Side-chain requirements of a minibinder for ribosomal protein bS6

The target was bS6, a protein of the small ribosomal subunit, from an unclassified member of the Caldilineaceae. The site comprised a face of its β-sheet and the adjoining loops, where aromatic and aliphatic side chains lay among charged ones. All structures and binding effects described here were computed, and none was measured.

Target sequence: MGRVQTRGRSGGLMSADTRTYELVYVLPPELRDLELENAHQEVLQVIDRNDGKIVFENSWGIRKLAYPIDKKTEGHYTMLHIDLDPSKVVDVERLLNLSENVMRYLIIRDPVA

Starting binder, of 88 residues: MEVIDEKTFEVDGRKVKVEQFEDGILMVEVPEAPEKTAIHLFMNFSGRYGFDSPPYSELSEEEIEELEKNQRELLAAAKEYLKEKENQ

In silico complex, binder last:
Amino acid sequence: MGRVQTRGRSGGLMSADTRTYELVYVLPPELRDLELENAHQEVLQVIDRNDGKIVFENSWGIRKLAYPIDKKTEGHYTMLHIDLDPSKVVDVERLLNLSENVMRYLIIRDPVA
Amino acid sequence: MEVIDEKTFEVDGRKVKVEQFEDGILMVEVPEAPEKTAIHLFMNFSGRYGFDSPPYSELSEEEIEELEKNQRELLAAAKEYLKEKENQ
């Protein structure tokens, strides 16, 4: 379960040990200071509970939403680069959907062919 | 944390804005798109991407068609942006 491998093993068979994903998530604009940090840490905990690794994180700050969510028109955007087993993506999404502070999230996936 | 490049493309008569963030992600939007079918495209430099868009269950068939047209315009602009960066 906690094994980590890069994509591209020889032999022609697919390996799904881990892949790098980008996760964008949005937290409520009214969160500040400790509340904001706690909400951020909840997201990181979801990743950690699923044996994911945070490779990089970047705060984009307050930005407008593409469309309103719960009458809010902006929020705190954060982008993470995470190493995660593809089989765990669904579990991460499920937990993020249950998180009270996560207004929106998007996990960037493989290109559509 | 910072937008380090920004470019506007014209696709099918509409402006499509591409912003590149320091962390290697593109955010793409149609500034003039109606709010109901407005979306953001997020794309990395390897060409993987995702859309942040309203759920289809909240849209009529006509709105879904418009949303999907917006998606194609965003993808076209993002791919053109990456092609231009590859040539620099």

Each step introduced mutations into the working design, the best binder up to that point, and was judged against it. A mutation was carried forward only where stated.

In the first step, the N44Y+F51E+D52Y variant showed poorer predicted binding. Binder N44 had hydrogen-bonded to target E22, D52 had formed a salt bridge with target R104, and F51 had grazed target L106. The variant could not be placed reliably on the target. Disrupting the polar pairs was a plausible cause, but no single mutation could be blamed.

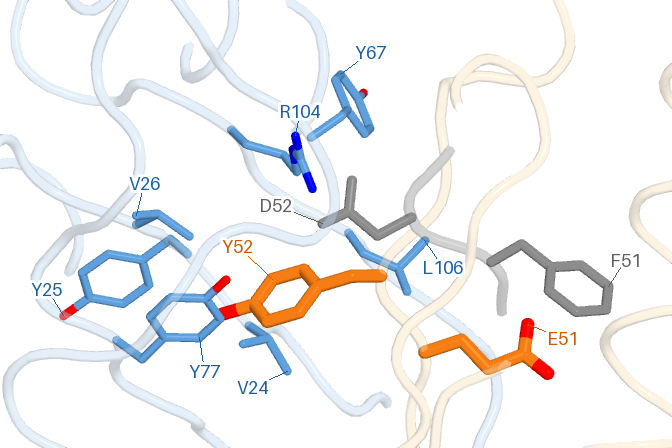
Binder mutations D52Y and F51E near target Y67, R104 and L106, with old side chains gray, new ones orange and target residues blue. These views use one predicted model apiece and draw its polar contacts as dashes; some don't hold up in repeat predictions, and the text doesn't count them.

The H40R variant's modelled grip on the target was looser than before. Binder H40, in the fourth strand, had rested against A66 in a target loop. With the longer, positively charged arginine, the binding geometry became uncertain, so no new contacts could be assigned.

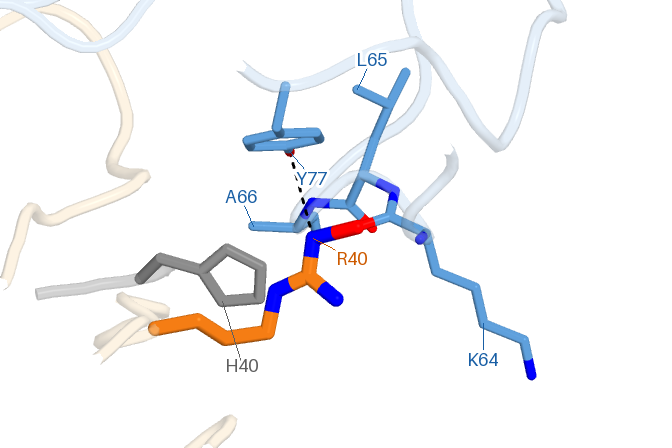
H40R beside target K64, L65 and A66.

For the E2S+D23Y variant, predicted binding improved greatly, and it became the working design. Binder E2 had lacked a stable partner, whereas serine hydrogen-bonded to the backbone of target S59. At binder loop position 23, tyrosine kept aspartate's packing against target F56 and N58, gave up its hydrogen bonds to N58 and W60, and bonded through its backbone to target H81. Binder R48 meanwhile lost its links to target T20 and E22. The new hydrogen bonds may have outweighed these losses, although the two mutations were not separated.

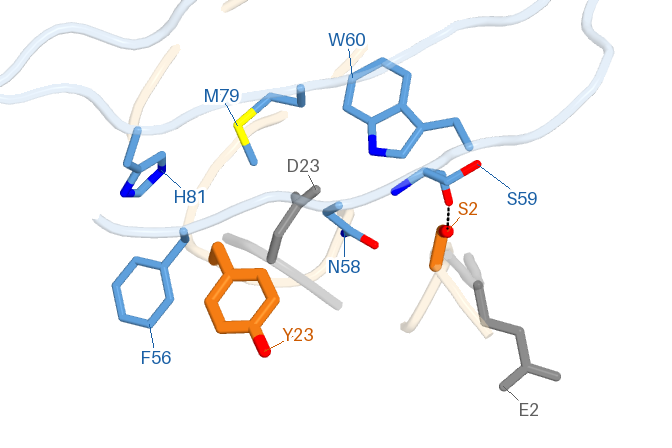
D23Y and E2S with target F56, N58, S59 and H81.

The predicted effect of E19D+E22T+Y23L on binding was detrimental. Binder T22 gained a hydrogen bond to target N58, and L23 lay against target F56 and M79 while keeping the H81 bond. However, shortening binder E19 to aspartate broke its salt bridge with target R63, suggesting that the right charge was insufficient without the reach.

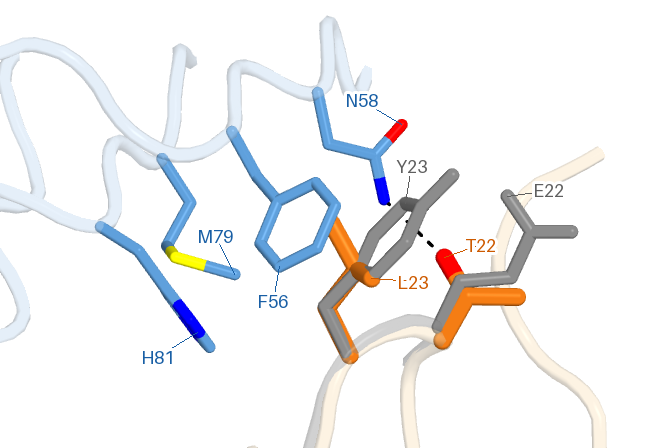
Y23L and E22T near target F56, N58, M79 and H81.

The H40M+R48K variant was predicted to bind the target less well. Binder M40 touched target L65 as well as A66, and K48 formed a salt bridge with target D110, though it lacked arginine's contact with P111. The added contacts thus brought no net benefit.

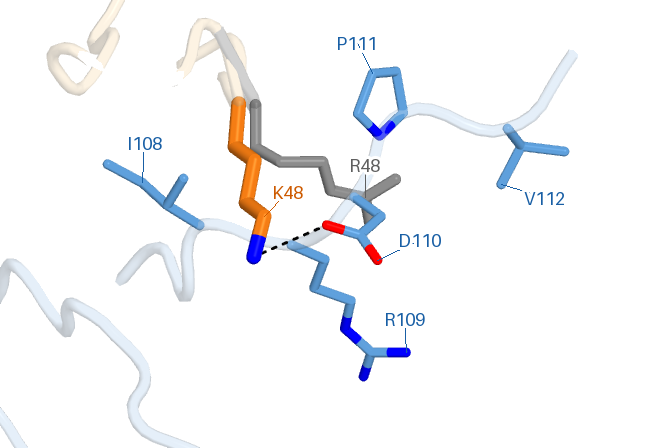
R48K beside target R109, D110 and P111.

The H40A change hurt binding in the model. Alanine scarcely reached target A66, so the loss probably reflected removal of the surface that the histidine ring had presented to this loop.

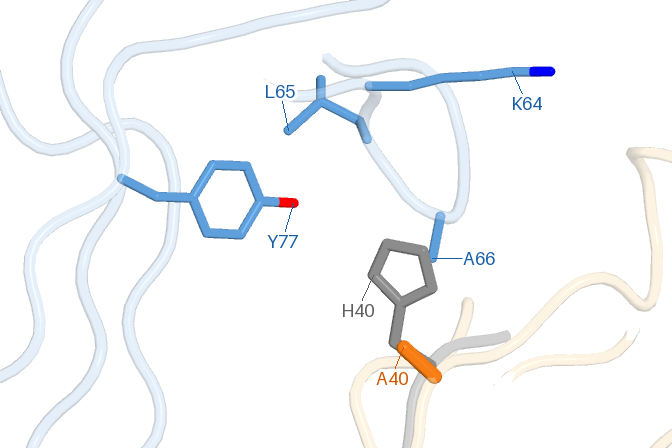
H40A opposite target L65 and A66.

The A38D+S46V+D52N variant showed much poorer computed binding. Binder D38 made fuller contact with target A66 than alanine had, and position 46 stayed without a stable partner. Binder N52 still lay against target R104 but, being neutral, could not form the salt bridge. That loss was the most evident explanation, though it was not tested alone.

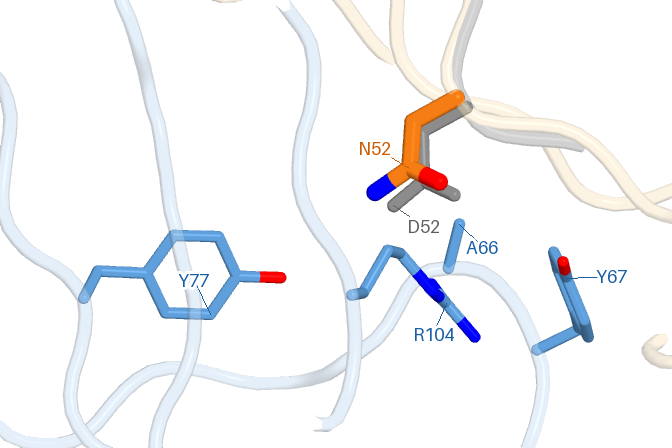
D52N near target Y67 and R104.

The M27A variant's predicted hold on the target was looser than before. Binder M27, in the third strand, had only brushed target R63, and alanine made no lasting contact. So marginal an interaction explained little; methionine may also have supported neighboring binder side chains.

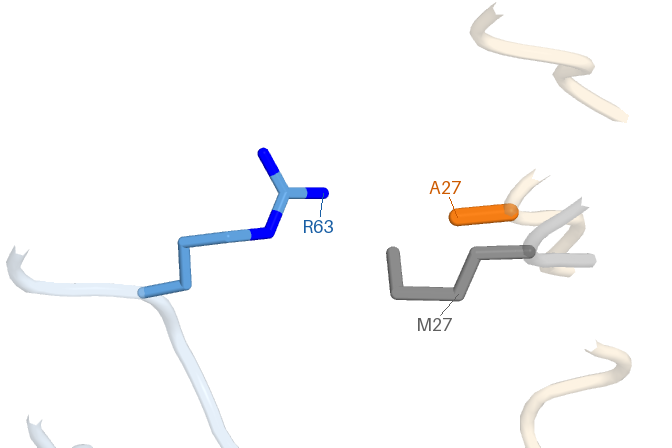
M27A near target R63.

For the H40L variant, modelled binding deteriorated. Leucine still sat against target A66, so contact alone did not account for the result. Together with the arginine and alanine results, this suggested a preference for histidine's flat, polar ring.

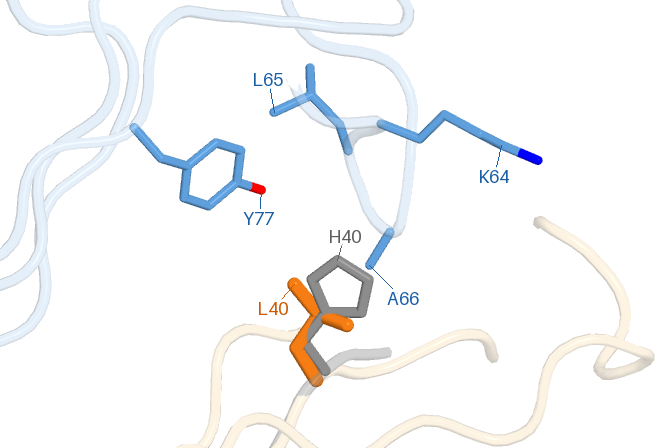
H40L alongside target L65 and A66.

The computed effect of S2T+D52P on binding was strongly detrimental, and the complex could not be modelled with confidence. Binder S2 had bonded to the target S59 backbone, and D52 had paired with target R104. Threonine retained a hydroxyl, whereas proline removed the charge and could have distorted the fifth strand, making it the likelier culprit.

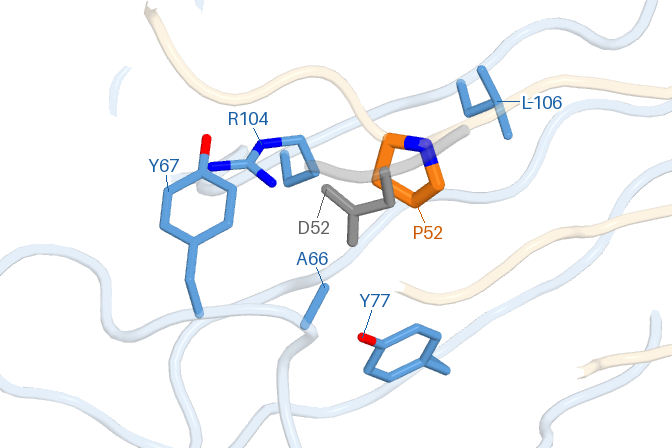
D52P near target Y67, R104 and L106.

The F21Y variant was expected to bind the target more weakly. Binder F21, in the second strand, had lain against target W60 and R63. Tyrosine kept the W60 contact but exchanged the packing against R63 for a hydrogen bond, which apparently did not repay the cost of accommodating a hydroxyl.

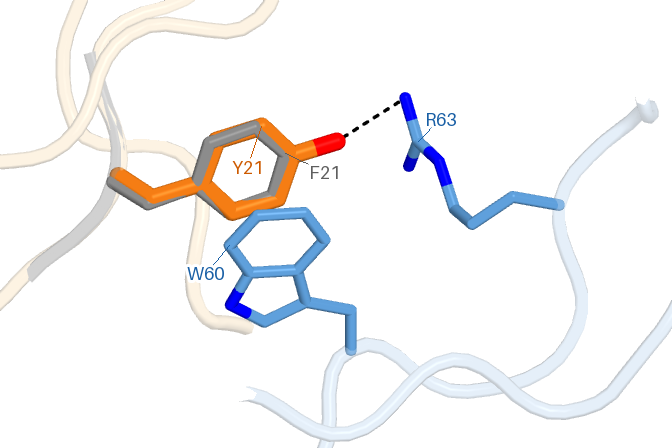
F21Y with target W60 and R63.

The E19T+F42M+S46A change hurt predicted binding. Binder T19 could not sustain the salt bridge with target R63. Binder F42, in the fourth strand, had covered a hydrophobic patch of target V24, W60, L106 and I108, and methionine no longer reached V24. Either loss could have mattered, while position 46 again had no lasting partner.

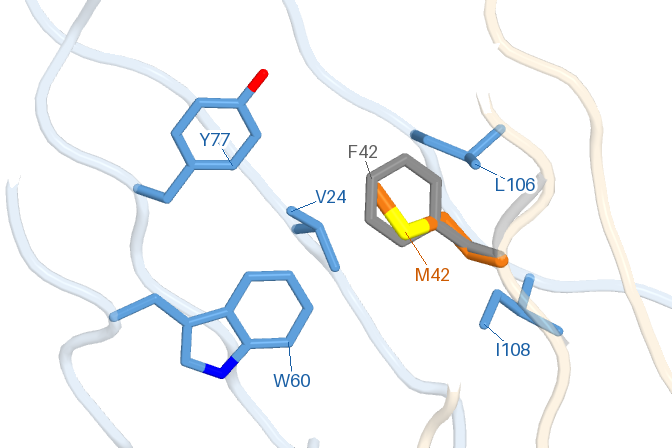
F42M over target V24, W60, L106 and I108.

The S2H+H40I+P54F variant showed far poorer modelled binding. Binder I40 and F54 preserved the contacts with target A66 and Y67, respectively. Binder H2, however, lost the hydrogen bond to target S59, and Y23 lost its bond to target H81. Both interactions at that edge of the site were gone, although replacing H40 may also have contributed.

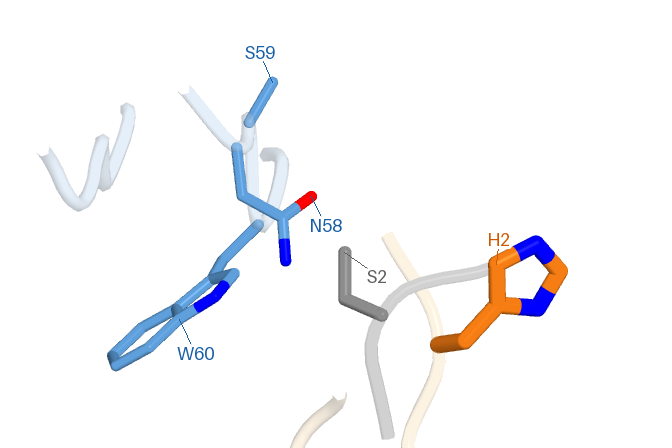
S2H near target N58, S59 and W60.

The E35K+F42Y+R48Y variant's computed grip was looser than before. Binder Y42 and Y48 met the same target residues as their predecessors, but K35 lost glutamate's contact with target P68, and binder Y23 slipped away from target N58. Placing a hydroxyl on the hydrophobic patch may have added a penalty.

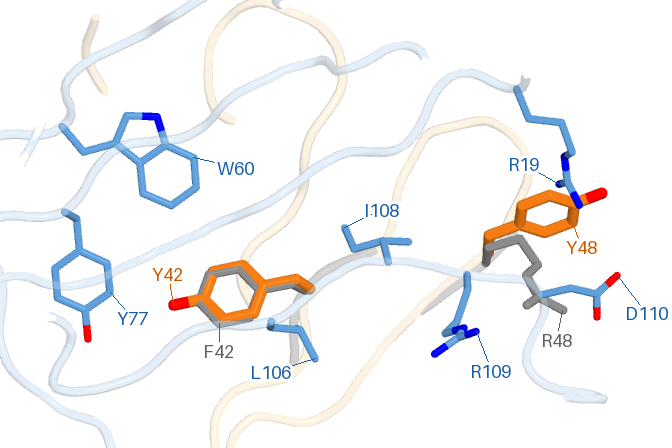
R48Y and F42Y with target W60, L106, I108, R109 and D110.

For the Y23G variant, predicted binding improved, and the mutation was carried forward. Glycine gave up the packing against target F56 and N58 but preserved the backbone hydrogen bond to H81. The aromatic ring was therefore dispensable, and glycine may have let the binder loop adopt its bonding geometry with less strain.

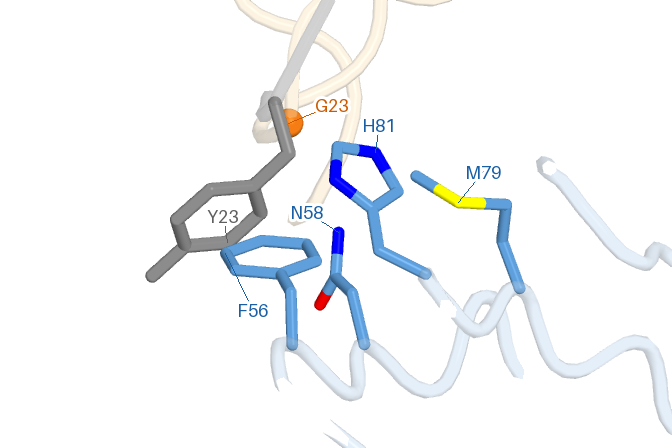
Y23G near target F56, N58 and H81.

The modelled effect of Q20E+I39A+E68K on binding was favorable, and all three mutations entered the working design. Binder positions 20, in the second strand, and 68, in the helix, had no stable target contact before or after, while loop position 39 continued to skim target A66. The contacts did not explain the gain.

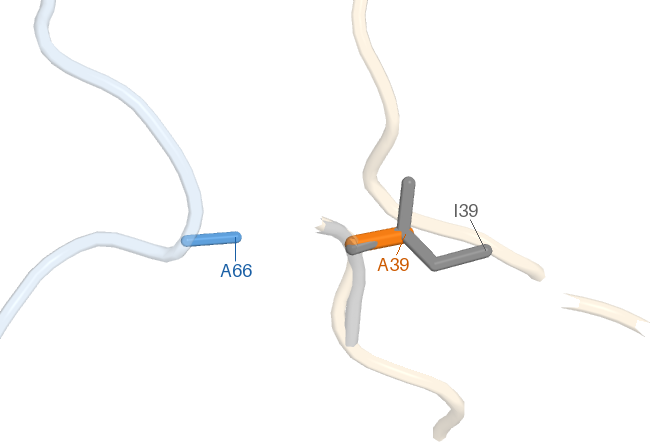
I39A near target A66.

The E19Y+G23N+P54V variant was predicted to bind the target much more weakly. Binder N23 touched target F56 and kept the H81 bond, V54 stayed against target Y67, and R48 gained contact with target P111. Against this, Y19 abolished the salt bridge with target R63, and binder E22 lost its backbone hydrogen bond to target N58. Extra packing seemed a poor substitute for these polar links.

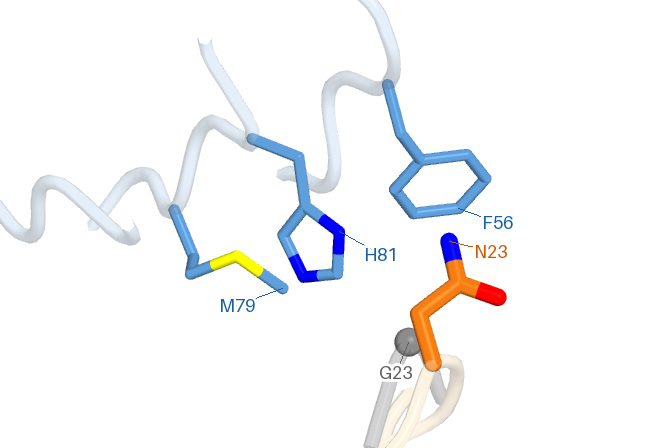
G23N beside target F56, M79 and H81.

The V3I+A39V+M43R change severely hurt computed binding and left no dependable model of the complex. Binder V3, A39 and M43 had made only glancing contact with target R63, A66 and I108, respectively. Each replacement was larger, so crowding or disturbance of the binder's fold was possible, but the cause remained unresolved.

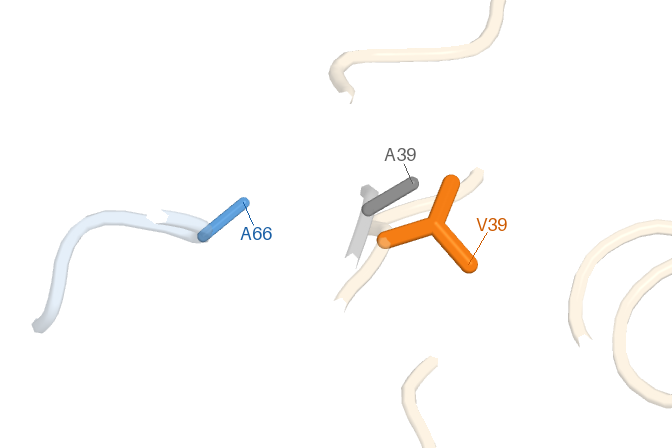
A39V near target A66.

The S53A+E73L variant showed essentially unchanged predicted binding and was not retained. Binder position 53 hydrogen-bonded to target Y67 through its backbone, which alanine could do as well as serine. Helix position 73 had no stable contact with either side chain.

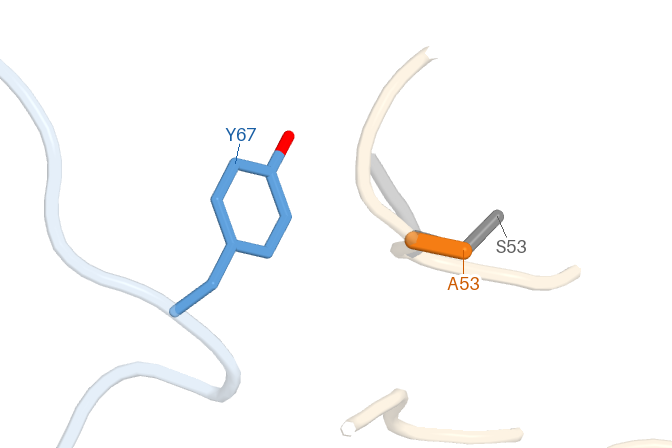
S53A beside target Y67.

The best design overall differed from the start by E2S+Q20E+D23G+I39A+E68K. It was predicted to bind far better, and its interface was modelled with confidence.

Final binder sequence: MSVIDEKTFEVDGRKVKVEEFEGGILMVEVPEAPEKTAAHLFMNFSGRYGFDSPPYSELSEEEIEELKKNQRELLAAAKEYLKEKENQ

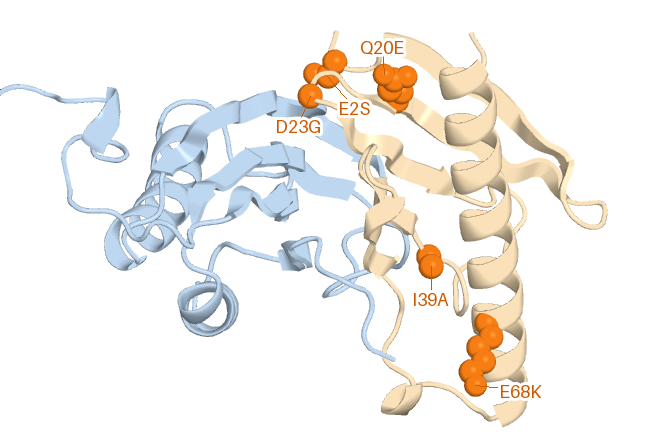
The final complex, with the target pale blue, the binder pale orange and side chains that differ from the start as orange spheres.

The predictions favored a nonpolar core in which binder F21, I25 and F42 gathered around target W60, with F42 extending to V24 and L106. Around it, they favored glutamate at binder position 19 for target R63 and aspartate at 52 for target R104, although both were only replaced alongside other mutations. Binder N44 bonded to target E22, and R48 paired with target D110. At the edges, the preferred residues were histidine at 40 against target L65 and A66, serine at 2 for target N58 and S59, and glycine at 23, whose backbone bonded to target H81. Methionine at 27 was also worth keeping despite its slight contact.

The predictions argued against shortening or neutralizing the acidic residues at 19 and 52, replacing H40, adding a hydroxyl to F21, or putting bulk at position 23 merely to gain contact with the target.